# Designing a minibinder for a Mucilaginibacter PepSY-like protein

The target is the beta-lactamase-inhibitor-like PepSY-like domain-containing protein from Mucilaginibacter.

Target sequence: MKKLFITTAIAALFSASVFADGTKKAHTVTVSYTVVNQFAADFSNAKNVTWTVNGNFQRADFILEGVKTSAFYNHQGEFVALTEEVSPKAVPAAAQKEIDAQYKGYTVDHVIVLQNNTELNPDAEATVYFADLKKDAKDVLVRITPDSHIAFYKEVK

Starting binder sequence: EEEEEEEVEEMLEGLSRRARELLRIFLSLQDQAEALEAAGAAASREERSQLWESLVVISYLLTQSLERDRERARQ

Structure prediction before any mutation:
């Protein structure tokens, strides 16, 4: 599986370029007015909106129709993707069986649904599902494939 | 090492605009993760969770874009 090698390549690029920058601490300062206006047009029913911004991206965290939601905009203000936190019931039975077999003692805490702007990111699927698995202090993300299998994605802490 | 750095820079220049934008976001999120770690207990649990989920989302999109760019380069 080449995704592990791609992750390693990203880490290598990060080590070569970002740490040479001297680790500037970016403060979240101001939300772009263009992005705020676009957000208000796209998500007029959003509640409890909180922004996280820097020079490279802007993210709104909000409640949309009862669902915890995040919207991502790049530094040019283009909509990148939306995420939703949904209940563990979204895990298909076949995937749950694989989770139970491969991650003994873990429970599904929630499912992350990635809604991709395929006009901006055409190389990824329109919708991607991740299950957040928890055991004690351990936290693991697996991707749920369209055919209801799981793939290890990343260990969280 | 100098030649490898030039190859990395050429790879970055050969990336699609979308891959470069996702990389920009990814690197910024990595910086935020380091700042959050330095903040320790002062950072909220929600802030840690949101940052982590942001890393997951952007990393996935970036990985798919990089994989596609590599396939185009082989053809």
């Amino acid at each position: 599986m080449k995704k592990l090698f791609i992750t390693t390549a990203i880490a290598a690029l990060f080590s070569a370029s970002v740490f040479a920058d001297g680790t500037k601490k970016a403060h979240t300062v101001t939300v772009s007015y263009t992005v705020v206006n676009q957000f208000a047009a796209d998500f007029s029913n959003a509640k409890n909106v909180t922004w996280t911004v820097n020079g490279n991206f802007q993210r709104a965290d909000f409640i949309l129709e009862g669902v915890k939601t995040s919207a991502f905009y790049n530094h040019q203000g283009e909509f990148v993707a939306l995420t939703e936190e949904v209940s563990p019931k979204a895990v298909p039975a076949a995937a749950q069986k694989e989770i139970d077999a491969q991650y003994k003692g873990y429970t599904v805490d929630h499912v992350i649904v990635l809604q991709n702007n395929t006009e901006l990111n055409p190389d990824a699927e329109a919708t991607v599902y991740f299950a957040d698995l928890k055991k004690d202090a351990k936290d693991v993300l697996v991707r749920i494939t369209p055919d209801s299998h799981i793939a290890f994605y990343k260990e969280v802490k | 090492e100098e030649e490898e750095e030039e190859e990395v820079e050429e790879m970055l220049e050969g990336l699609s605009r979308r891959a470069r934008e996702l990389l920009r976001i990814f690197l910024s999120l990595q910086d935020q993760a380091e700042a959050l770690e330095a903040a320790g207990a002062a950072a909220s649990r929600e802030e840690r969770s949101q940052l982590w989920e942001s890393l997951v989302v952007i990393s996935y999109l970036l990985t798919q874009s990089l994989e596609r760019d590599r396939e185009r380069a082989r053809q």

None of these binders has been made or tested; all structures and binding outcomes are predictions.

## Edges of the interface

Problem: Is the starting binder improved by Gln32Trp and Leu62Gly?

Solution: It appears not; predicted binding is about the same, so the starting design remains the incumbent, the best so far. Binder Gln32 rests against target Phe57, whereas tryptophan reaches target Thr52 and Arg59. Glycine gives up the leucine's contact with target Ile10. Gains and losses may cancel as the binder shifts.

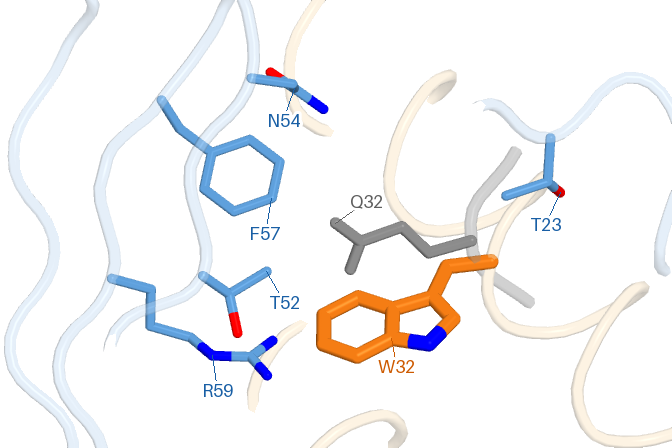
Gln32Trp is shown with the old side chain gray, the new one orange, and target residues including Thr52, Phe57 and Arg59 blue. The close-ups each come from a single predicted structure, whose polar contacts are dashed; a bond that most other predictions lack is treated as absent in the text.

Problem: Do Glu21Asp, Gln50Val and Ser54Thr make a better binder?

Solution: No, predicted binding hardly differs. Position 21 trades a hydrogen bond to target His75 for a place near the like-charged target Glu78. Valine loses a faint contact with target Asp61, while threonine meets target Phe72 as serine does. The lost hydrogen bond seems dispensable.

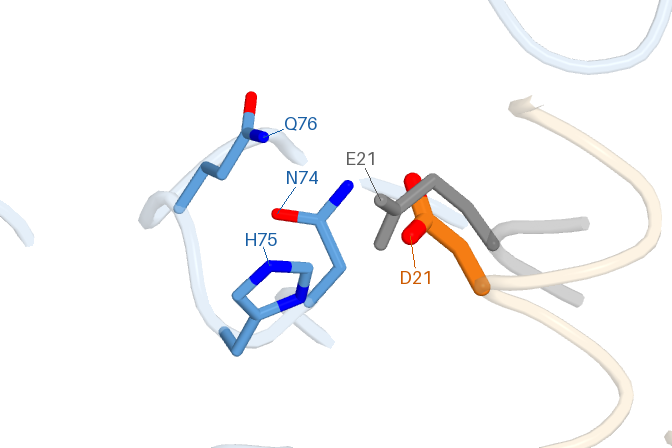
Glu21Asp is shown with target Asn74, His75 and Gln76.

Problem: How does a design with Leu12Met, Leu27Ile, Trp52Gly and Gln64Ala stack up against the incumbent?

Solution: Roughly level in predicted binding. Removing the tryptophan sacrifices packing against target Leu141, Lys154, Glu155 and Val156, and position 27 lets go of target Phe14. Alanine keeps the glutamine's contacts with target Asp123 and Ala124, and position 12 stays off the interface. Binder Trp52 may contribute less than its bulk suggests.

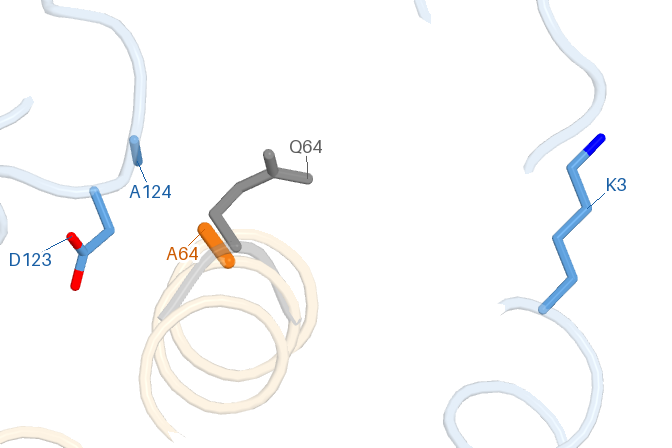
Gln64Ala is shown with target Lys3, Asp123 and Ala124.

## The face of the target's strands

Problem: Could you say whether Leu22Gly, Leu61Phe and Ser65Ala favor binding?

Solution: They are predicted to be highly unfavorable. In the incumbent, binder Leu61 lies against target Leu114 and Asn116, while binder Leu22 and Ser65 only graze the target. The variant cannot be placed reliably, so its contacts are unknown. Phenylalanine may crowd the strands, or flexible glycine may weaken the binder's second helix.

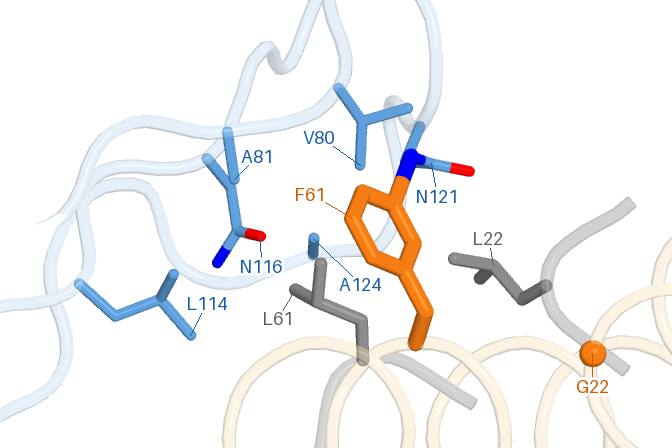
Leu61Phe and Leu22Gly are shown with target Val80, Leu114, Asn116 and Asn121.

Problem: Is the binder improved by Ile25Ala, Gln50Ser, Ile58Phe and Gln64Ala?

Solution: It appears so; predicted binding improves, and this design becomes the incumbent. Binder Ile58 meets target Phe72, but phenylalanine spans target Phe57 and Phe72. Alanine at 25 largely withdraws from target Phe57, perhaps leaving room for the ring. Binder Ser50 replaces a faint contact with hydrogen bonding to target Arg59, which also gains a salt bridge from binder Glu53. Position 64 keeps its partners. Aromatic packing and polar pairing could both help, but no change is isolated.

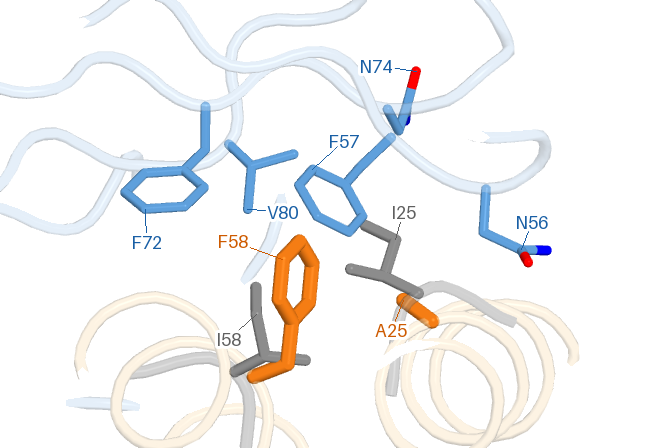
Ile25Ala and Ile58Phe are shown with target Asn56, Phe57, Phe72 and Asn74.

Problem: Do Val8Gln, Glu37Gln, Val57Ile and Phe58Ser make a better binder?

Solution: No, a far worse one by prediction, and it docks differently. Serine at 58 leaves target Phe57 and Phe72 for target Asn56, and position 8 loses target Phe5. Isoleucine retains the valine's contacts with target Phe72 and Leu114, while position 37 remains unengaged. Lost aromatic packing is a likely cause, since serine offers little nonpolar surface.

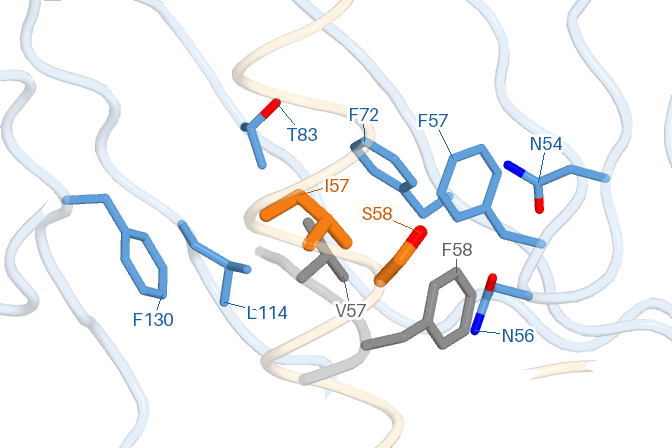
Val57Ile and Phe58Ser are shown with target Asn56, Phe57, Phe72 and Leu114.

Problem: How does the Leu29Pro and Leu55Ile design compare with the incumbent?

Solution: Far behind in predicted binding. The incumbent's Leu29 and Leu55 contact target Phe57 and Phe14, respectively, but no trustworthy arrangement emerges for the variant. Proline cannot donate a backbone hydrogen bond and probably disrupts the second helix, although the isoleucine may also contribute.

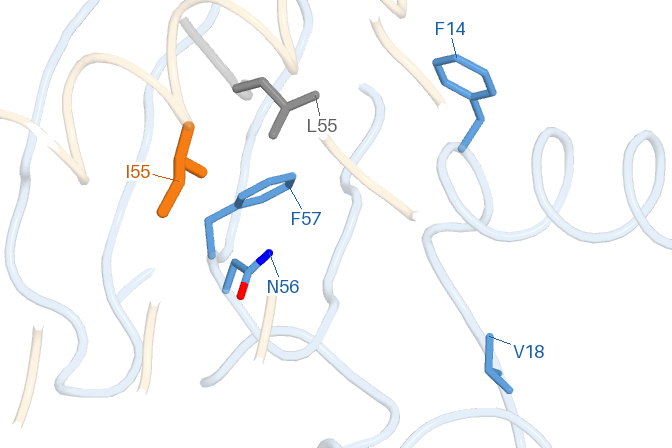
Leu55Ile is shown with target Phe14, Val18, Asn56 and Phe57.

Problem: Would you call Glu7Ala, Leu36Ala and Phe58Ile favorable for binding?

Solution: No, the prediction is unfavorable. Binder positions 7 and 36 have no lasting target contact before or after. Isoleucine at 58 holds target Phe57 but loses target Phe72. This supports the idea that a broad ring covers both target aromatics better than a branched chain, though indirect effects of the alanines remain possible.

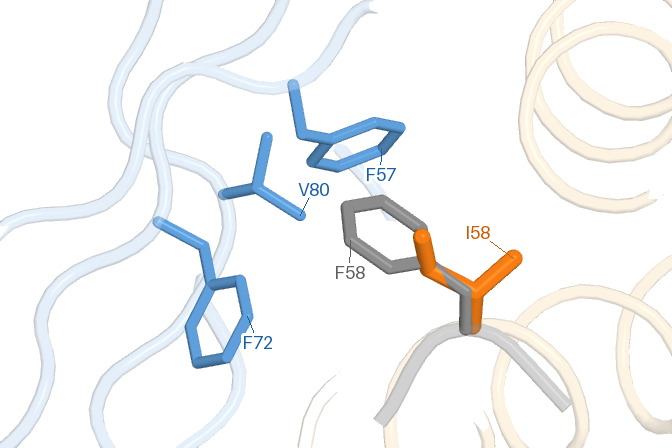
Phe58Ile is shown with target Phe57, Phe72 and Val80.

Problem: Is the binder improved by Ala35Ser and Val57Phe?

Solution: It appears not; predicted binding worsens. Binder Val57 sits against target Phe72 and Leu114, whereas its replacement keeps only Leu114. The binder shifts, and its Ser59 loses a hydrogen bond to target Tyr153. Position 35, previously free, just brushes target Gly22. The valine's site may be too tight for a ring.

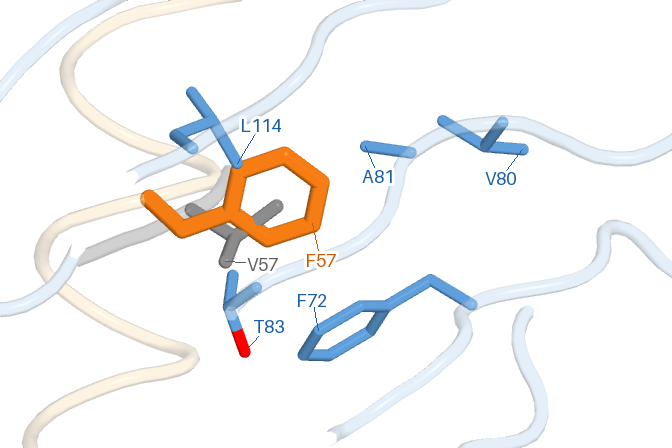
Val57Phe is shown with target Phe72, Thr83 and Leu114.

## Outer binder surfaces and the strand contacts

Problem: Do Glu1Ser, Ala19Ser and Glu47Ala make a better binder?

Solution: Yes, the prediction says they do, and all three are carried forward. None of the old residues holds the target steadily, and among the new ones only Ser1 grazes it, at target Asp21. The contacts do not explain the gain. Removing negative charge from an acidic binder might help, but that is conjecture.

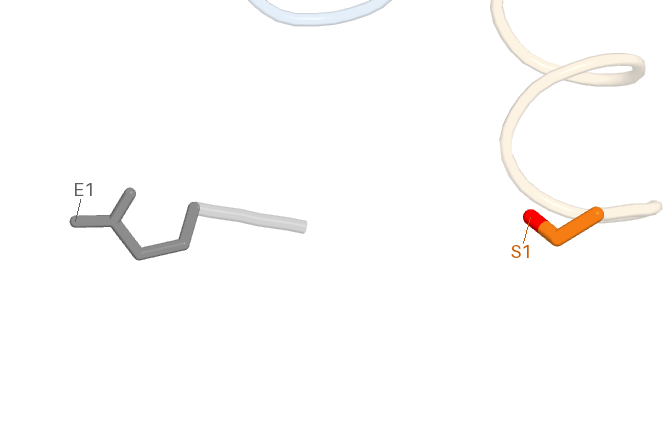
Glu1Ser is shown with the old binder laid onto the new pose and no target residue near enough to draw.

Problem: How does a design with Leu22Ile and Val57Lys stack up against the new incumbent?

Solution: Far behind in predicted binding, with no dependable model of the complex. Binder Leu22 only skims target Asn121, but binder Val57 nestles against target Phe72 and Leu114. Burying a long, charged lysine among those nonpolar groups is probably costly. A penalty at position 22 cannot be excluded.

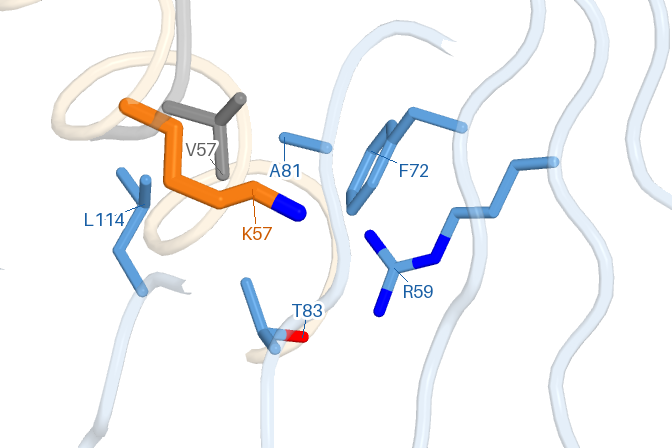
Val57Lys is shown on the earlier design's pose, with target Arg59, Phe72, Thr83 and Leu114.

Problem: Could you say whether Glu7Ser, Trp52Phe, Glu53Gln and Val57Ser favor binding?

Solution: They are predicted to be neutral, and the incumbent stays. Position 53 exchanges its salt bridge to target Arg59 and hydrogen bond to target Thr83 for hydrogen bonding with target Glu85. Binder Ser50 and Ser54 also release Arg59. Position 52 keeps target Val156 and trades target Lys154 for Ile112 and Leu141. Serine at 57 retains only target Leu114, and position 7 loses a marginal contact. New interactions may offset the losses, and a small residue at 57 seems easier to accommodate than a large one.

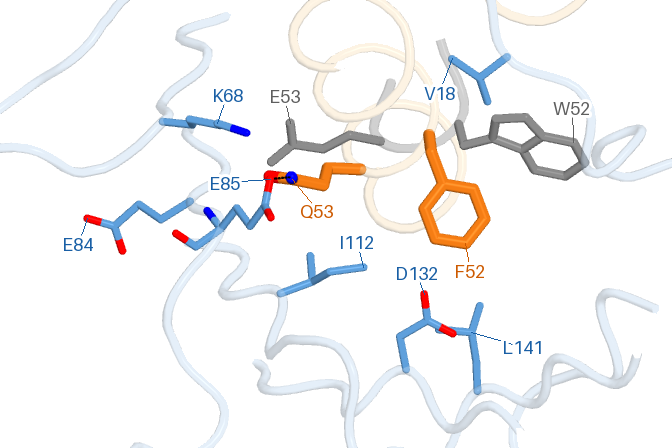
Trp52Phe and Glu53Gln are shown with target Glu85, Ile112 and Leu141.

## Polar contacts around target Asn74 and Arg59

Problem: Is the binder improved by Glu21Ser and Asp31Ala?

Solution: It appears not; predicted binding is essentially unchanged. Serine, like the glutamate, only brushes target Asn74 and His75, and alanine drops faint contacts with target Ala20 and Thr23. Binder Arg18 gains a salt bridge to target Asp123 but loses packing against target Leu120. Neither replaced acid seems essential.

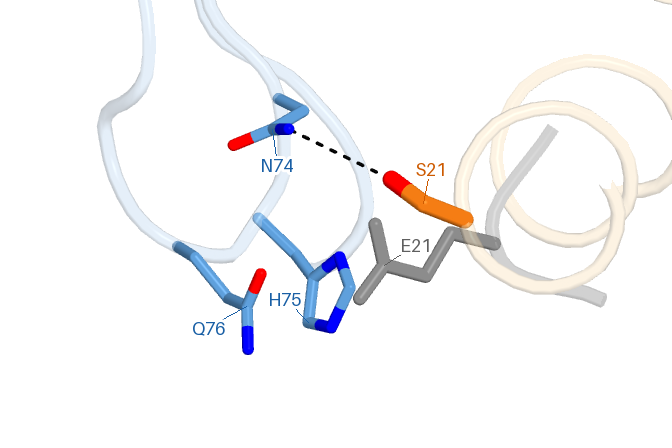
Glu21Ser is shown with target Asn74, His75 and Gln76.

Problem: Do Glu7Asp, Arg17Ile, Ser54His and Arg70Val make a better binder?

Solution: No, it is predicted to be far worse. Histidine preserves the serine's hydrogen bond to target Arg59 and adds packing against target Arg59 and Phe72. Position 70 moves from grazing target Ala9 to resting on target Ile6, while positions 7 and 17 lose light contacts. Elsewhere, binder Leu29 loses target Phe57, and binder Leu61 loses target Asn116 and Asn121. The bulkier histidine may lever the helices out of place, though any of the changes could share the blame.

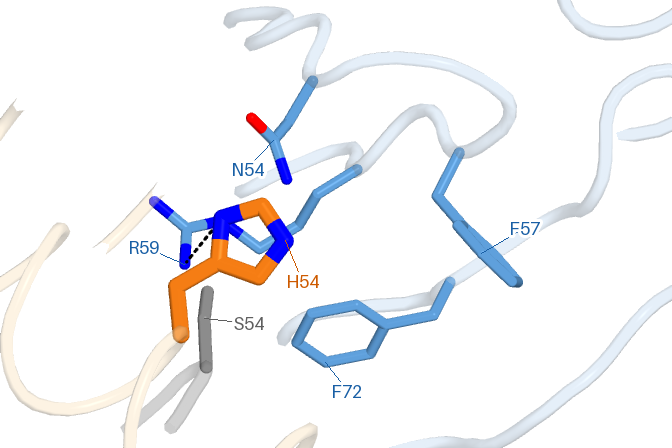
Ser54His is shown with target Asn54, Phe57, Arg59 and Phe72.

## Around the target's N-terminal helix and loop

Problem: How does the Ser1Thr, Gln30Ile and Glu67Gln design compare with the incumbent?

Solution: Behind it in predicted binding. Binder positions 1 and 30 lose slight contacts with target Asp21 and Val18, respectively, and position 67 has no steady partner either way. Binder Leu27 gains packing against target Phe19. These modest differences leave the decline unexplained.

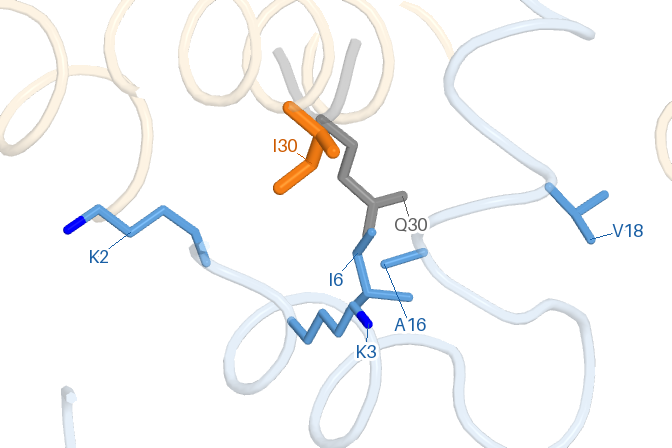
Gln30Ile is shown with target Ile6, Ala16 and Val18.

Problem: Would you call Met11Arg and Leu51Val favorable for binding?

Solution: Yes, they are predicted to be favorable, and this design becomes the incumbent. Binder Met11 leans on target Phe14, whereas arginine only skims target Leu13 and Val18. Neither residue at 51 engages the target steadily. The binder shifts, but its contacts offer no clear reason for the gain.

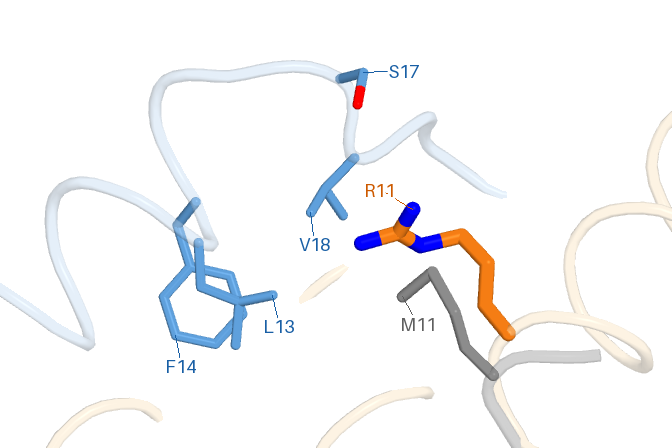
Met11Arg is shown with target Leu13, Phe14, Ser17 and Val18.

Problem: Is the binder improved by Ala25Leu, Leu29Arg, Leu62Phe and Ser65Asp?

Solution: It appears not; predicted binding worsens greatly, and the binder sits in a different arrangement. Position 29 loses target Phe57, and position 25 moves from beside that ring to target Lys154. Previously unengaged, position 62 finds target Phe14, while position 65 leaves target Asp123. Added bulk and charge near target Phe57, or repulsion between the aspartates, could be responsible.

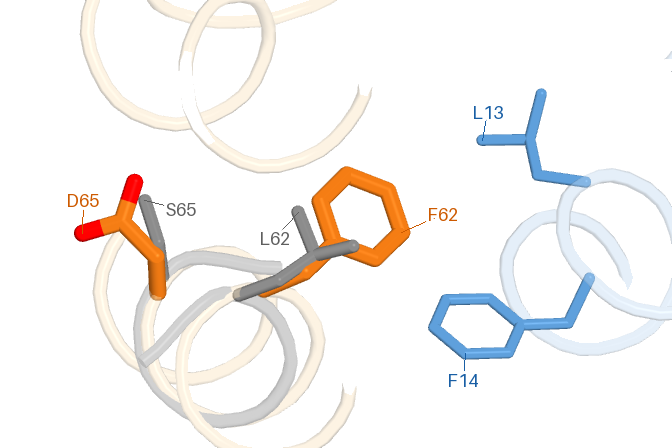
Leu62Phe and Ser65Asp are shown with target Leu13 and Phe14, the old binder laid onto the new pose.

Problem: Do Glu21Ser and Leu27Ile make a better binder?

Solution: No, predicted binding is much the same, and the incumbent stays. Serine turns a glancing contact with target Asn74 into a hydrogen bond, and isoleucine settles more firmly against target Phe19. Meanwhile, binder Ser54 loses target Phe72, and binder Tyr60 loses target Ala124. Gains at the edge may balance losses along the third helix.

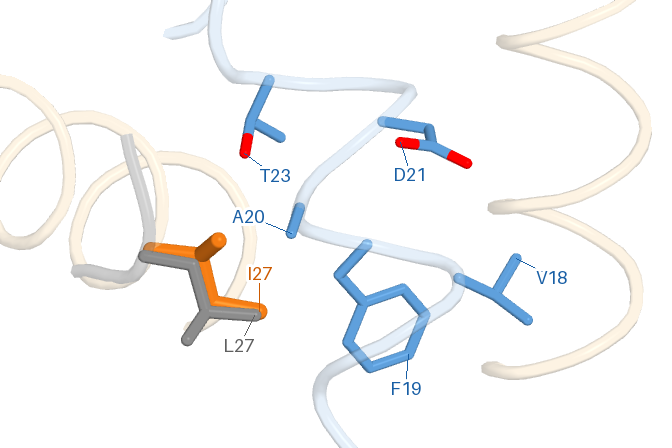
Leu27Ile is shown with target Val18, Phe19 and Ala20.

## The whole interface

The best design overall is the one that adds Met11Arg and Leu51Val to the retained Glu1Ser, Ala19Ser, Ile25Ala, Glu47Ala, Gln50Ser, Ile58Phe and Gln64Ala. It is predicted to bind far better than the start, with a confidently modelled interface.

Final binder sequence: SEEEEEEVEERLEGLSRRSRELLRAFLSLQDQAEALEAAGAAASREARSSVWESLVVFSYLLTASLERDRERARQ

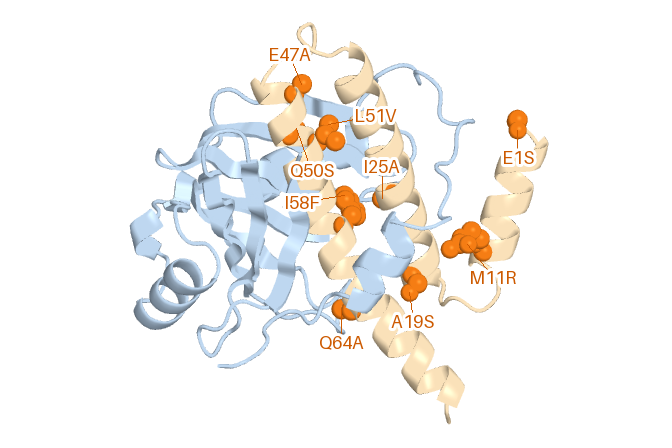
The final complex is shown with the target pale blue, the binder pale orange, and side chains that differ from the start as orange spheres.

The predictions favor an interface carried mainly by the binder's third helix, although each preference is inferred from grouped changes. They favor an aromatic ring at 58 across target Phe57 and Phe72, and a compact residue such as valine at 57 against target Phe72 and Leu114. Leucine at 61 meets target Asn116 and Asn121, and alanine suffices at 64. Binder Val56 and Tyr60, never varied, cover the region around target Phe130.

The favored polar arrangement surrounds target Arg59 with serines at 50 and 54 and glutamate at 53, though a design pairing glutamine at 53 with target Glu85 fares similarly. On the second helix, the predictions favor alanine at 25 and leucine at 29 beside target Phe57. Binder positions 21, 27 and 52 appear tolerant.

The predictions argue against bulk at 54, a ring or a long charged chain at 57, losing the ring at 58, phenylalanine at 61, and proline or arginine at 29. They also suggest caution in replacing binder Leu22.